Mutating a nanobody against a cupin barrel protein

The target is a Cupin 2 conserved barrel domain-containing protein from Gammaproteobacteria.

Target sequence: MRRLLILSLFASLALAADLPDPLDAGWNGNAVCEKLHEDARQRVLRCVFPPGGGHVRHFHAAHFGYILEGGRMQITDARGTRVQSLTSGASWTSDGVAWHEVLNVGETTSSYLIVEPK

Starting nanobody, numbered sequentially along the chain: QVQLQESGGGLVQAGGSLRLTCALSERLSDDYDMGWFRQPPGKEREFVASLSLGDGSPHYTDSVKGRFTISRDNAENTLYLQMNSLKTEDTAVYYCAAYNDIFGDDSGSYDYWGQGTQVTVSS

A model of the two together, with the target as the first chain:
Amino acid sequence: MRRLLILSLFASLALAADLPDPLDAGWNGNAVCEKLHEDARQRVLRCVFPPGGGHVRHFHAAHFGYILEGGRMQITDARGTRVQSLTSGASWTSDGVAWHEVLNVGETTSSYLIVEPK
Amino acid sequence: QVQLQESGGGLVQAGGSLRLTCALSERLSDDYDMGWFRQPPGKEREFVASLSLGDGSPHYTDSVKGRFTISRDNAENTLYLQMNSLKTEDTAVYYCAAYNDIFGDDSGSYDYWGQGTQVTVSS
């Protein structure tokens, strides 16, 4: 029982670590995010979603986000699935995302930047 | 606090229609989306339809496309769901919600939810 409890705790951490990060996660075998910059202090990604394009289930480390091209995004996470409008120029911060998956359900390309501090 | 109250549910025969109403206690800003969700018996809550308060764009889950229409009346602070050609699988508790939290960051959750209204479609 003591080893099962330790494995259960590590399994929770391993389950979170088993998901791809946004750069490694793709859609239909293609990359969604492009690394624009990386140094000792930060990594910067640009993620682009043509109509009907998504991002398979992935995690995020803590980050700042900025909407380049808005649209309508279907978001699935622990709270369920919703469709939300993204507005160009809007921004957000996050302490991290254990998992989510997204799908562009709009008729135009959506895109955003992700800035991950180190 | 904004309060949301659903009404218009009930018992209806398959092939029939119902109109759900979601009354808001006050106006929401244009950066909100509003949506209808449903929870079928023994299942998790699922997305049905949404409407942007900014540009009025609707979106529907595939299973209701062509049968359901989401709309709003700004003067009445009211969201509607017109449900036509109802099927037994549409049986669920229907919820209205309003949200503007981008990607569900750690500080955000769903902003406002109604209590739900039962829709039962009999064969």

All structures and binding effects here are computed rather than measured, so they may be mistaken.

Trial 1. What does Asp33Glu/Ile102Tyr/Tyr110Asp do to the starting nanobody?

Prediction: It binds more tightly, and all three mutations are carried forward. Ile102 met only target Trp92, whereas Tyr102 also lies against Ile67, Gln84, Leu86 and Ala90 and hydrogen-bonds to Thr87. A hydroxyl-tipped ring plausibly suits this greasy patch with its polar rim. The longer Glu33 keeps the hydrogen bonds to target Ser85 and adds a salt bridge to Arg72, so credit may be shared. Binder position 110 makes no lasting contact either way.

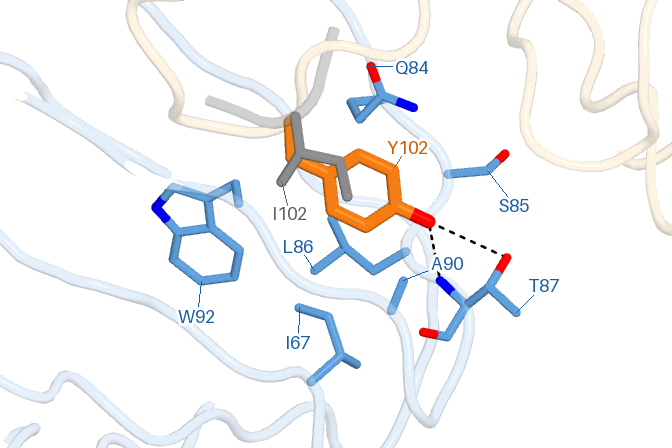
Ile102Tyr near target Leu86, Thr87 and Trp92, with the old side chain gray, the new one orange and target residues blue. Dashes in these pictures mark polar contacts in a single prediction; the text goes by what most predictions agree on, which may be fewer bonds.

Trial 2. How does Leu51Tyr/Tyr99Phe/Gly104Ala compare with the best design so far?

Prediction: The variant is expected to bind more weakly. Tyr99 rested against target Arg82, Val83 and Gln84 and hydrogen-bonded to the Val83 backbone; Phe99 keeps only Arg82. Losing the hydroxyl may outweigh Ala104's new backbone hydrogen bond to target Arg79. Either residue at binder position 51 merely grazes the target.

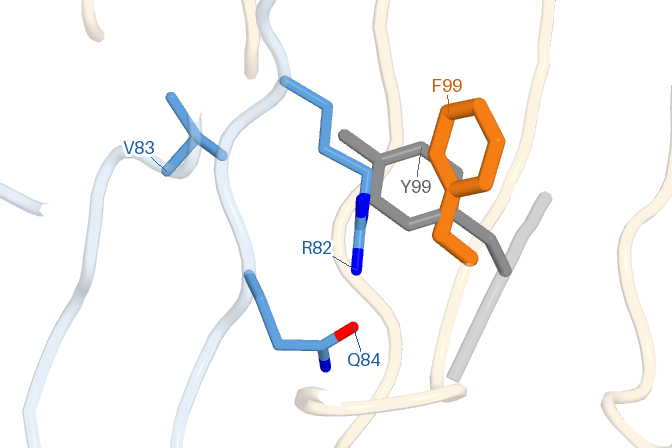
Tyr99Phe beside target Arg82, Val83 and Gln84.

Trial 3. What follows from Pro58Leu/Asp101Glu/Tyr102Leu?

Prediction: Binding is computed to be far weaker. Leu102 retains target Gln84 and Trp92 but loses tyrosine's other packing and its hydrogen bonds. That seems the likeliest cause, since Glu101 preserves the salt bridges to target Arg79 and Arg82, and binder position 58 stays peripheral.

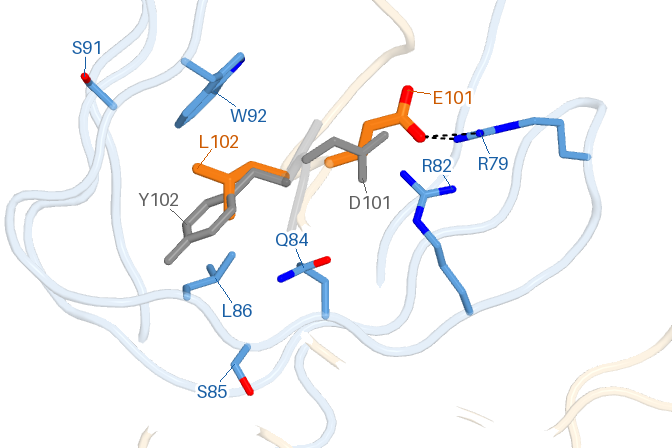
Asp101Glu/Tyr102Leu with target Arg79, Arg82, Gln84 and Trp92.

Trial 4. How does the nanobody fare with Glu33Ile/Tyr102Pro/Asp106Ser?

Prediction: It should bind far more weakly. No reliable pose emerges, so the new contacts are unknown. Chemically, isoleucine cannot replace Glu33's salt bridge, and proline lacks both tyrosine's aromatic ring and a backbone hydrogen-bond donor. Asp106 had no stable target contact to lose.

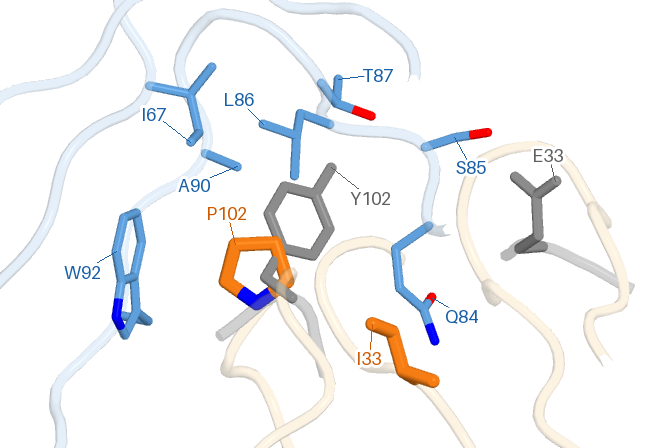
Glu33Ile/Tyr102Pro near target Ser85, Leu86 and Trp92.

Trial 5. What is the effect of Tyr99Phe/Phe103Ser/Asp105Ser?

Prediction: Modelled binding weakens greatly. Phe103 sat among target Met73, Ile75, Leu86, Trp92, His100, Val102 and Tyr112, while the small, polar Ser103 only brushes Thr93. Phe99 again lacks the bond to target Val83. These losses probably swamp any relief from removing Asp105's negative charge near target Asp95.

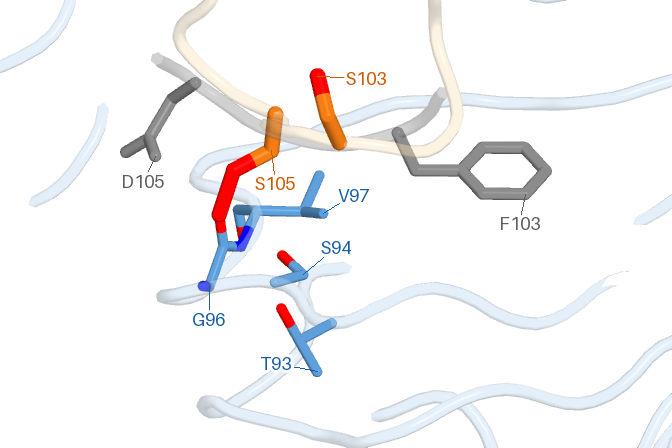
Phe103Ser/Asp105Ser by target Thr93, Ser94 and Val97, with the old binder laid onto the new pose.

Trial 6. Which way does Glu33Gly/Tyr102Pro/Gly108Asp move binding?

Prediction: This design is computed to bind much more weakly, and its placement is uncertain. Glycine removes the side chain that reached target Arg72 and Ser85, and proline presumably cannot cover the patch around target Leu86. Gly108 had no regular partner on the target.

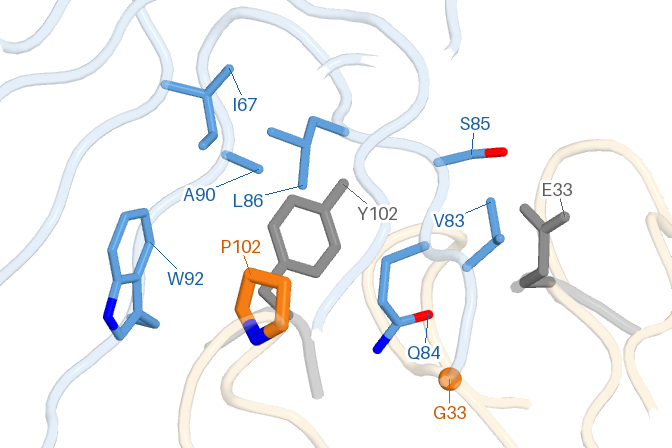
Glu33Gly/Tyr102Pro with target Val83, Ser85 and Trp92.

Trial 7. What happens with Glu33Tyr/Ser52Asp/His59Val?

Prediction: Far weaker binding is expected, with no dependable pose to explain it. Glu33 and Ser52 both hydrogen-bonded to target Ser85, and His59 leaned on target Val83 and Val105. A bulky ring and a new charge may fit poorly around Ser85, while valine may fall short of histidine's partners.

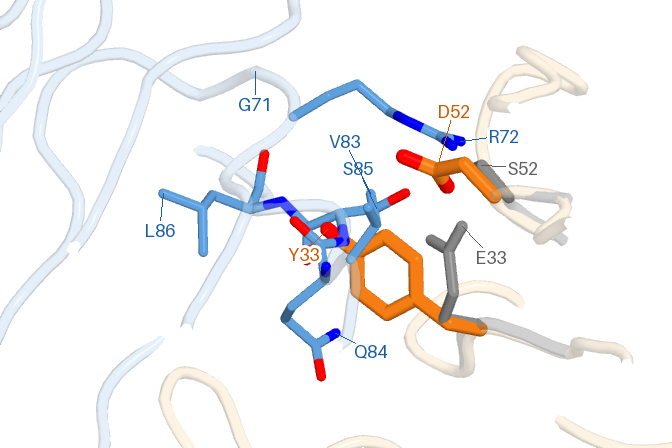
Glu33Tyr/Ser52Asp near target Arg72 and Ser85, with the variant laid onto the earlier design's pose.

Trial 8. What about Glu33Gly/Tyr102Ile/Gly108Asp?

Prediction: The nanobody is predicted to bind far more weakly and cannot be placed reliably. This is trial 6 with isoleucine instead of proline, so proline alone cannot explain that result. Both variants give up the Glu33 and Tyr102 side chains, a plausible common cause.

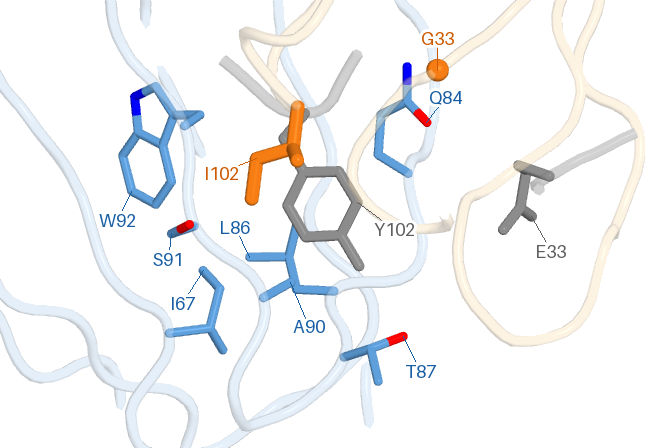
Glu33Gly/Tyr102Ile alongside target Gln84, Thr87 and Trp92.

Trial 9. How does Ser50Pro/Ser52Val/Tyr102Trp turn out?

Prediction: Computed binding is much weaker, and the pose is unresolved. The serines lose the hydroxyls available to target Arg72 and Ser85. Tryptophan is aromatic but may be too broad for tyrosine's site, and Pro50 could distort the nanobody's backbone.

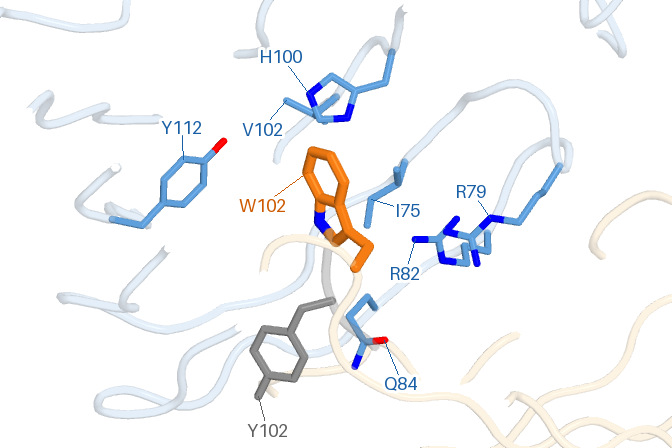
Tyr102Trp near target Ile75, Arg82 and Gln84, with the variant laid onto the earlier design's pose.

Trial 10. What comes of Ser50Pro/Tyr102Phe/Phe103Tyr?

Prediction: The variant is modelled to bind far more weakly, in a shifted pose. Phe102 still meets target Leu86 and Trp92 but loses the bonds to Thr87. Tyr103 largely leaves the hydrophobic pocket, perhaps because its hydroxyl is costly to bury. Pro50 also forfeits a hydrogen bond to target Arg72, so the cause cannot be singled out.

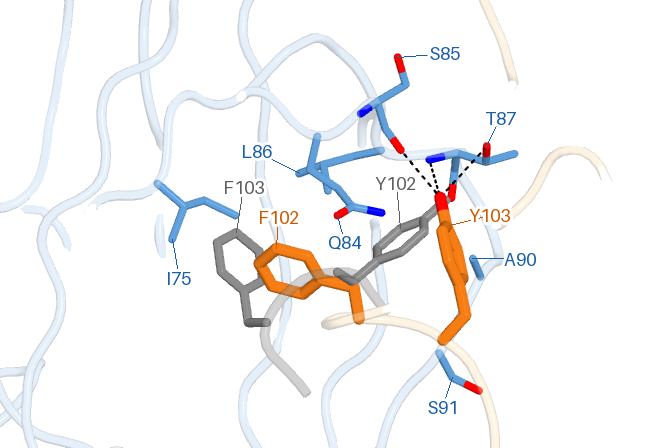
Tyr102Phe/Phe103Tyr among target Ile75, Leu86 and Thr87.

Trial 11. Does Tyr99Trp/Tyr102Ile/Ser107Ala tighten or loosen binding?

Prediction: It is expected to loosen it greatly. Ile102 keeps only target Leu86 and Trp92, while Trp99 preserves the Val83 hydrogen bond but no longer covers Arg82 and Gln84. New hydrogen bonds from binder Asp101 and Asp105 apparently cannot compensate. Binder position 107 stays off the interface.

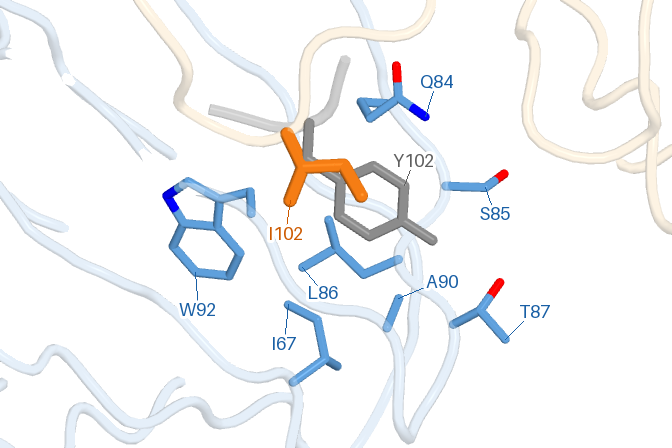
Tyr102Ile facing target Leu86, Thr87 and Trp92.

Trial 12. Where does Ser52Tyr/Ser57His/Tyr99Gly leave the design?

Prediction: It should bind much more weakly, and no trustworthy pose is found. Glycine removes the ring that lay along target Arg82 to Gln84. The larger replacements for Ser52 and Ser57 may also crowd their former target partners, Ser85 and Arg72.

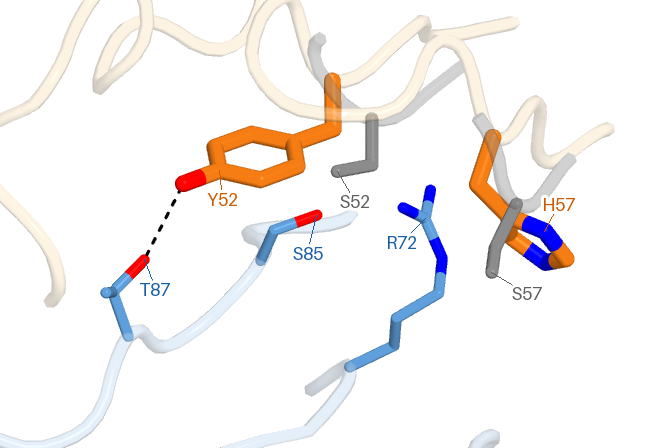
Ser52Tyr/Ser57His beside target Arg72, Ser85 and Thr87.

Trial 13. What does Leu51Phe/Ser52Thr/Tyr102Lys change?

Prediction: Modelled binding becomes far weaker. Lys102 holds on to target Trp92 alone, suggesting that a flexible, charged chain is a poor substitute for the ring. Thr52 touches target Ser85 without serine's hydrogen bond, and Phe51 remains at the margin.

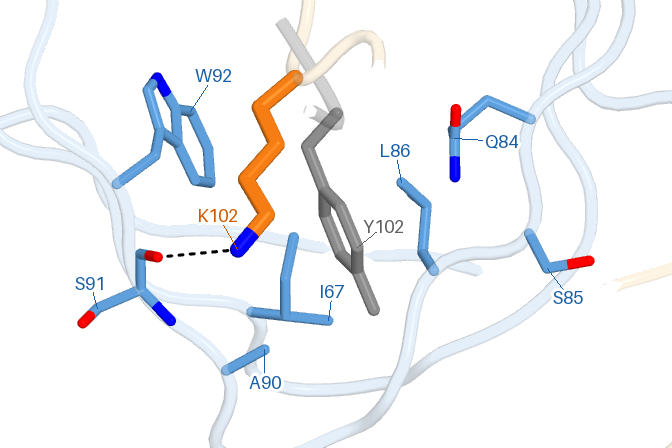
Tyr102Lys near target Ile67, Leu86 and Trp92.

Trial 14. How does binding respond to Glu33Thr/Met34Ala/Asp106Thr?

Prediction: This variant is computed to bind more tightly and becomes the best design so far. Thr33 gives up the salt bridge to target Arg72, keeps the bond to the Ser85 backbone and gains one to Gln84. Thr106 settles against target Arg79, whereas Asp106 had no consistent partner; binder position 34 has none before or after. Binder Ser50, Ser52 and Ser57 all lose hydrogen bonds, so the contacts do not fully explain the gain.

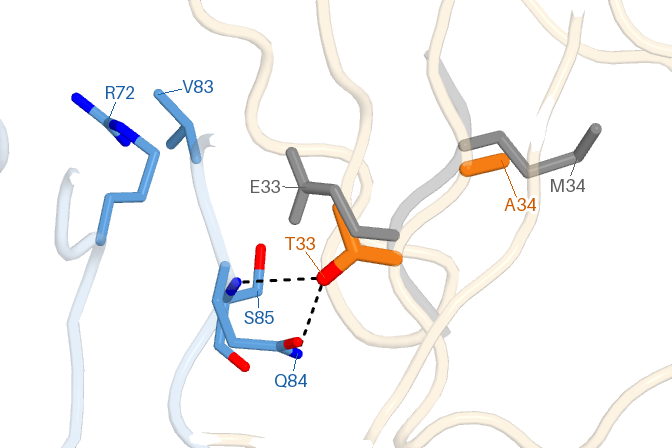
Glu33Thr/Met34Ala with target Arg72, Gln84 and Ser85.

Trial 15. What does adding Ser52Tyr/Tyr102Phe/Ser107Tyr to that design do?

Prediction: The result is expected to bind far more weakly, with no settled pose. Phe102 lacks the hydroxyl to offer target Thr87. Ser52 only skimmed the target and Ser107 had no lasting contact, but tyrosines there might add obstructive bulk.

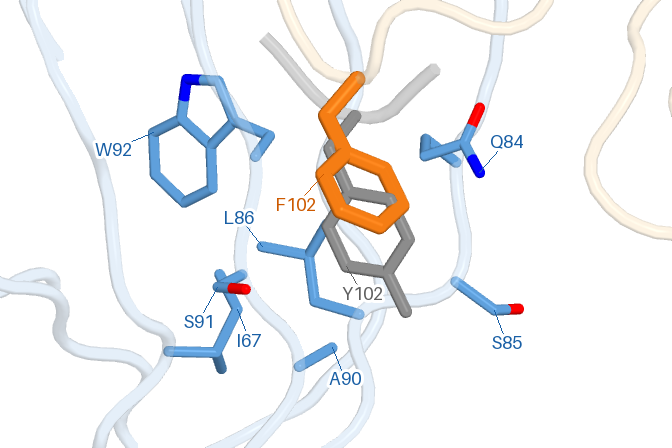
Tyr102Phe beside target Leu86, Ala90 and Trp92.

The best design overall comes from trial 14. It carries Asp33Thr/Met34Ala/Ile102Tyr/Asp106Thr/Tyr110Asp and is predicted to bind far more tightly than the start, with moderate confidence in the modelled interface.

Final sequence: QVQLQESGGGLVQAGGSLRLTCALSERLSDDYTAGWFRQPPGKEREFVASLSLGDGSPHYTDSVKGRFTISRDNAENTLYLQMNSLKTEDTAVYYCAAYNDYFGDTSGSDDYWGQGTQVTVSS

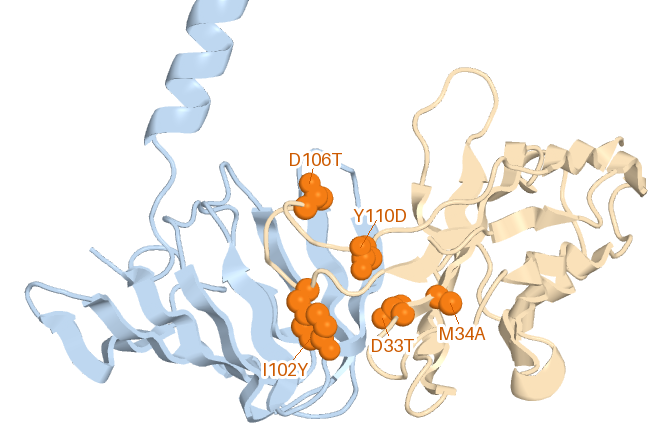
The whole final complex, with the target pale blue, the binder pale orange and side chains that differ from the start as orange spheres.

The predictions favor three aromatic residues in the nanobody's CDR3 loop. Tyr99 lies along the target's Arg82 to Gln84 strand and bonds to its backbone, Tyr102 covers target Leu86 and Trp92 while bonding to Thr87, and Phe103 fills the neighboring hydrophobic pocket. An acidic residue at binder position 101 pairs with target Arg79 and Arg82. Binder position 33 appears to want a hydrogen-bonding side chain for target Gln84 and Ser85, with charge optional. Binder Phe37, Phe47 and His59 add packing around target Arg82 and Val83, and Thr106 against Arg79.

The predictions disfavor replacing any of the three rings, even with a close relative, as well as proline at binder position 50 and bulky residues at 52. Because mutations always came in groups, each preference is an inference.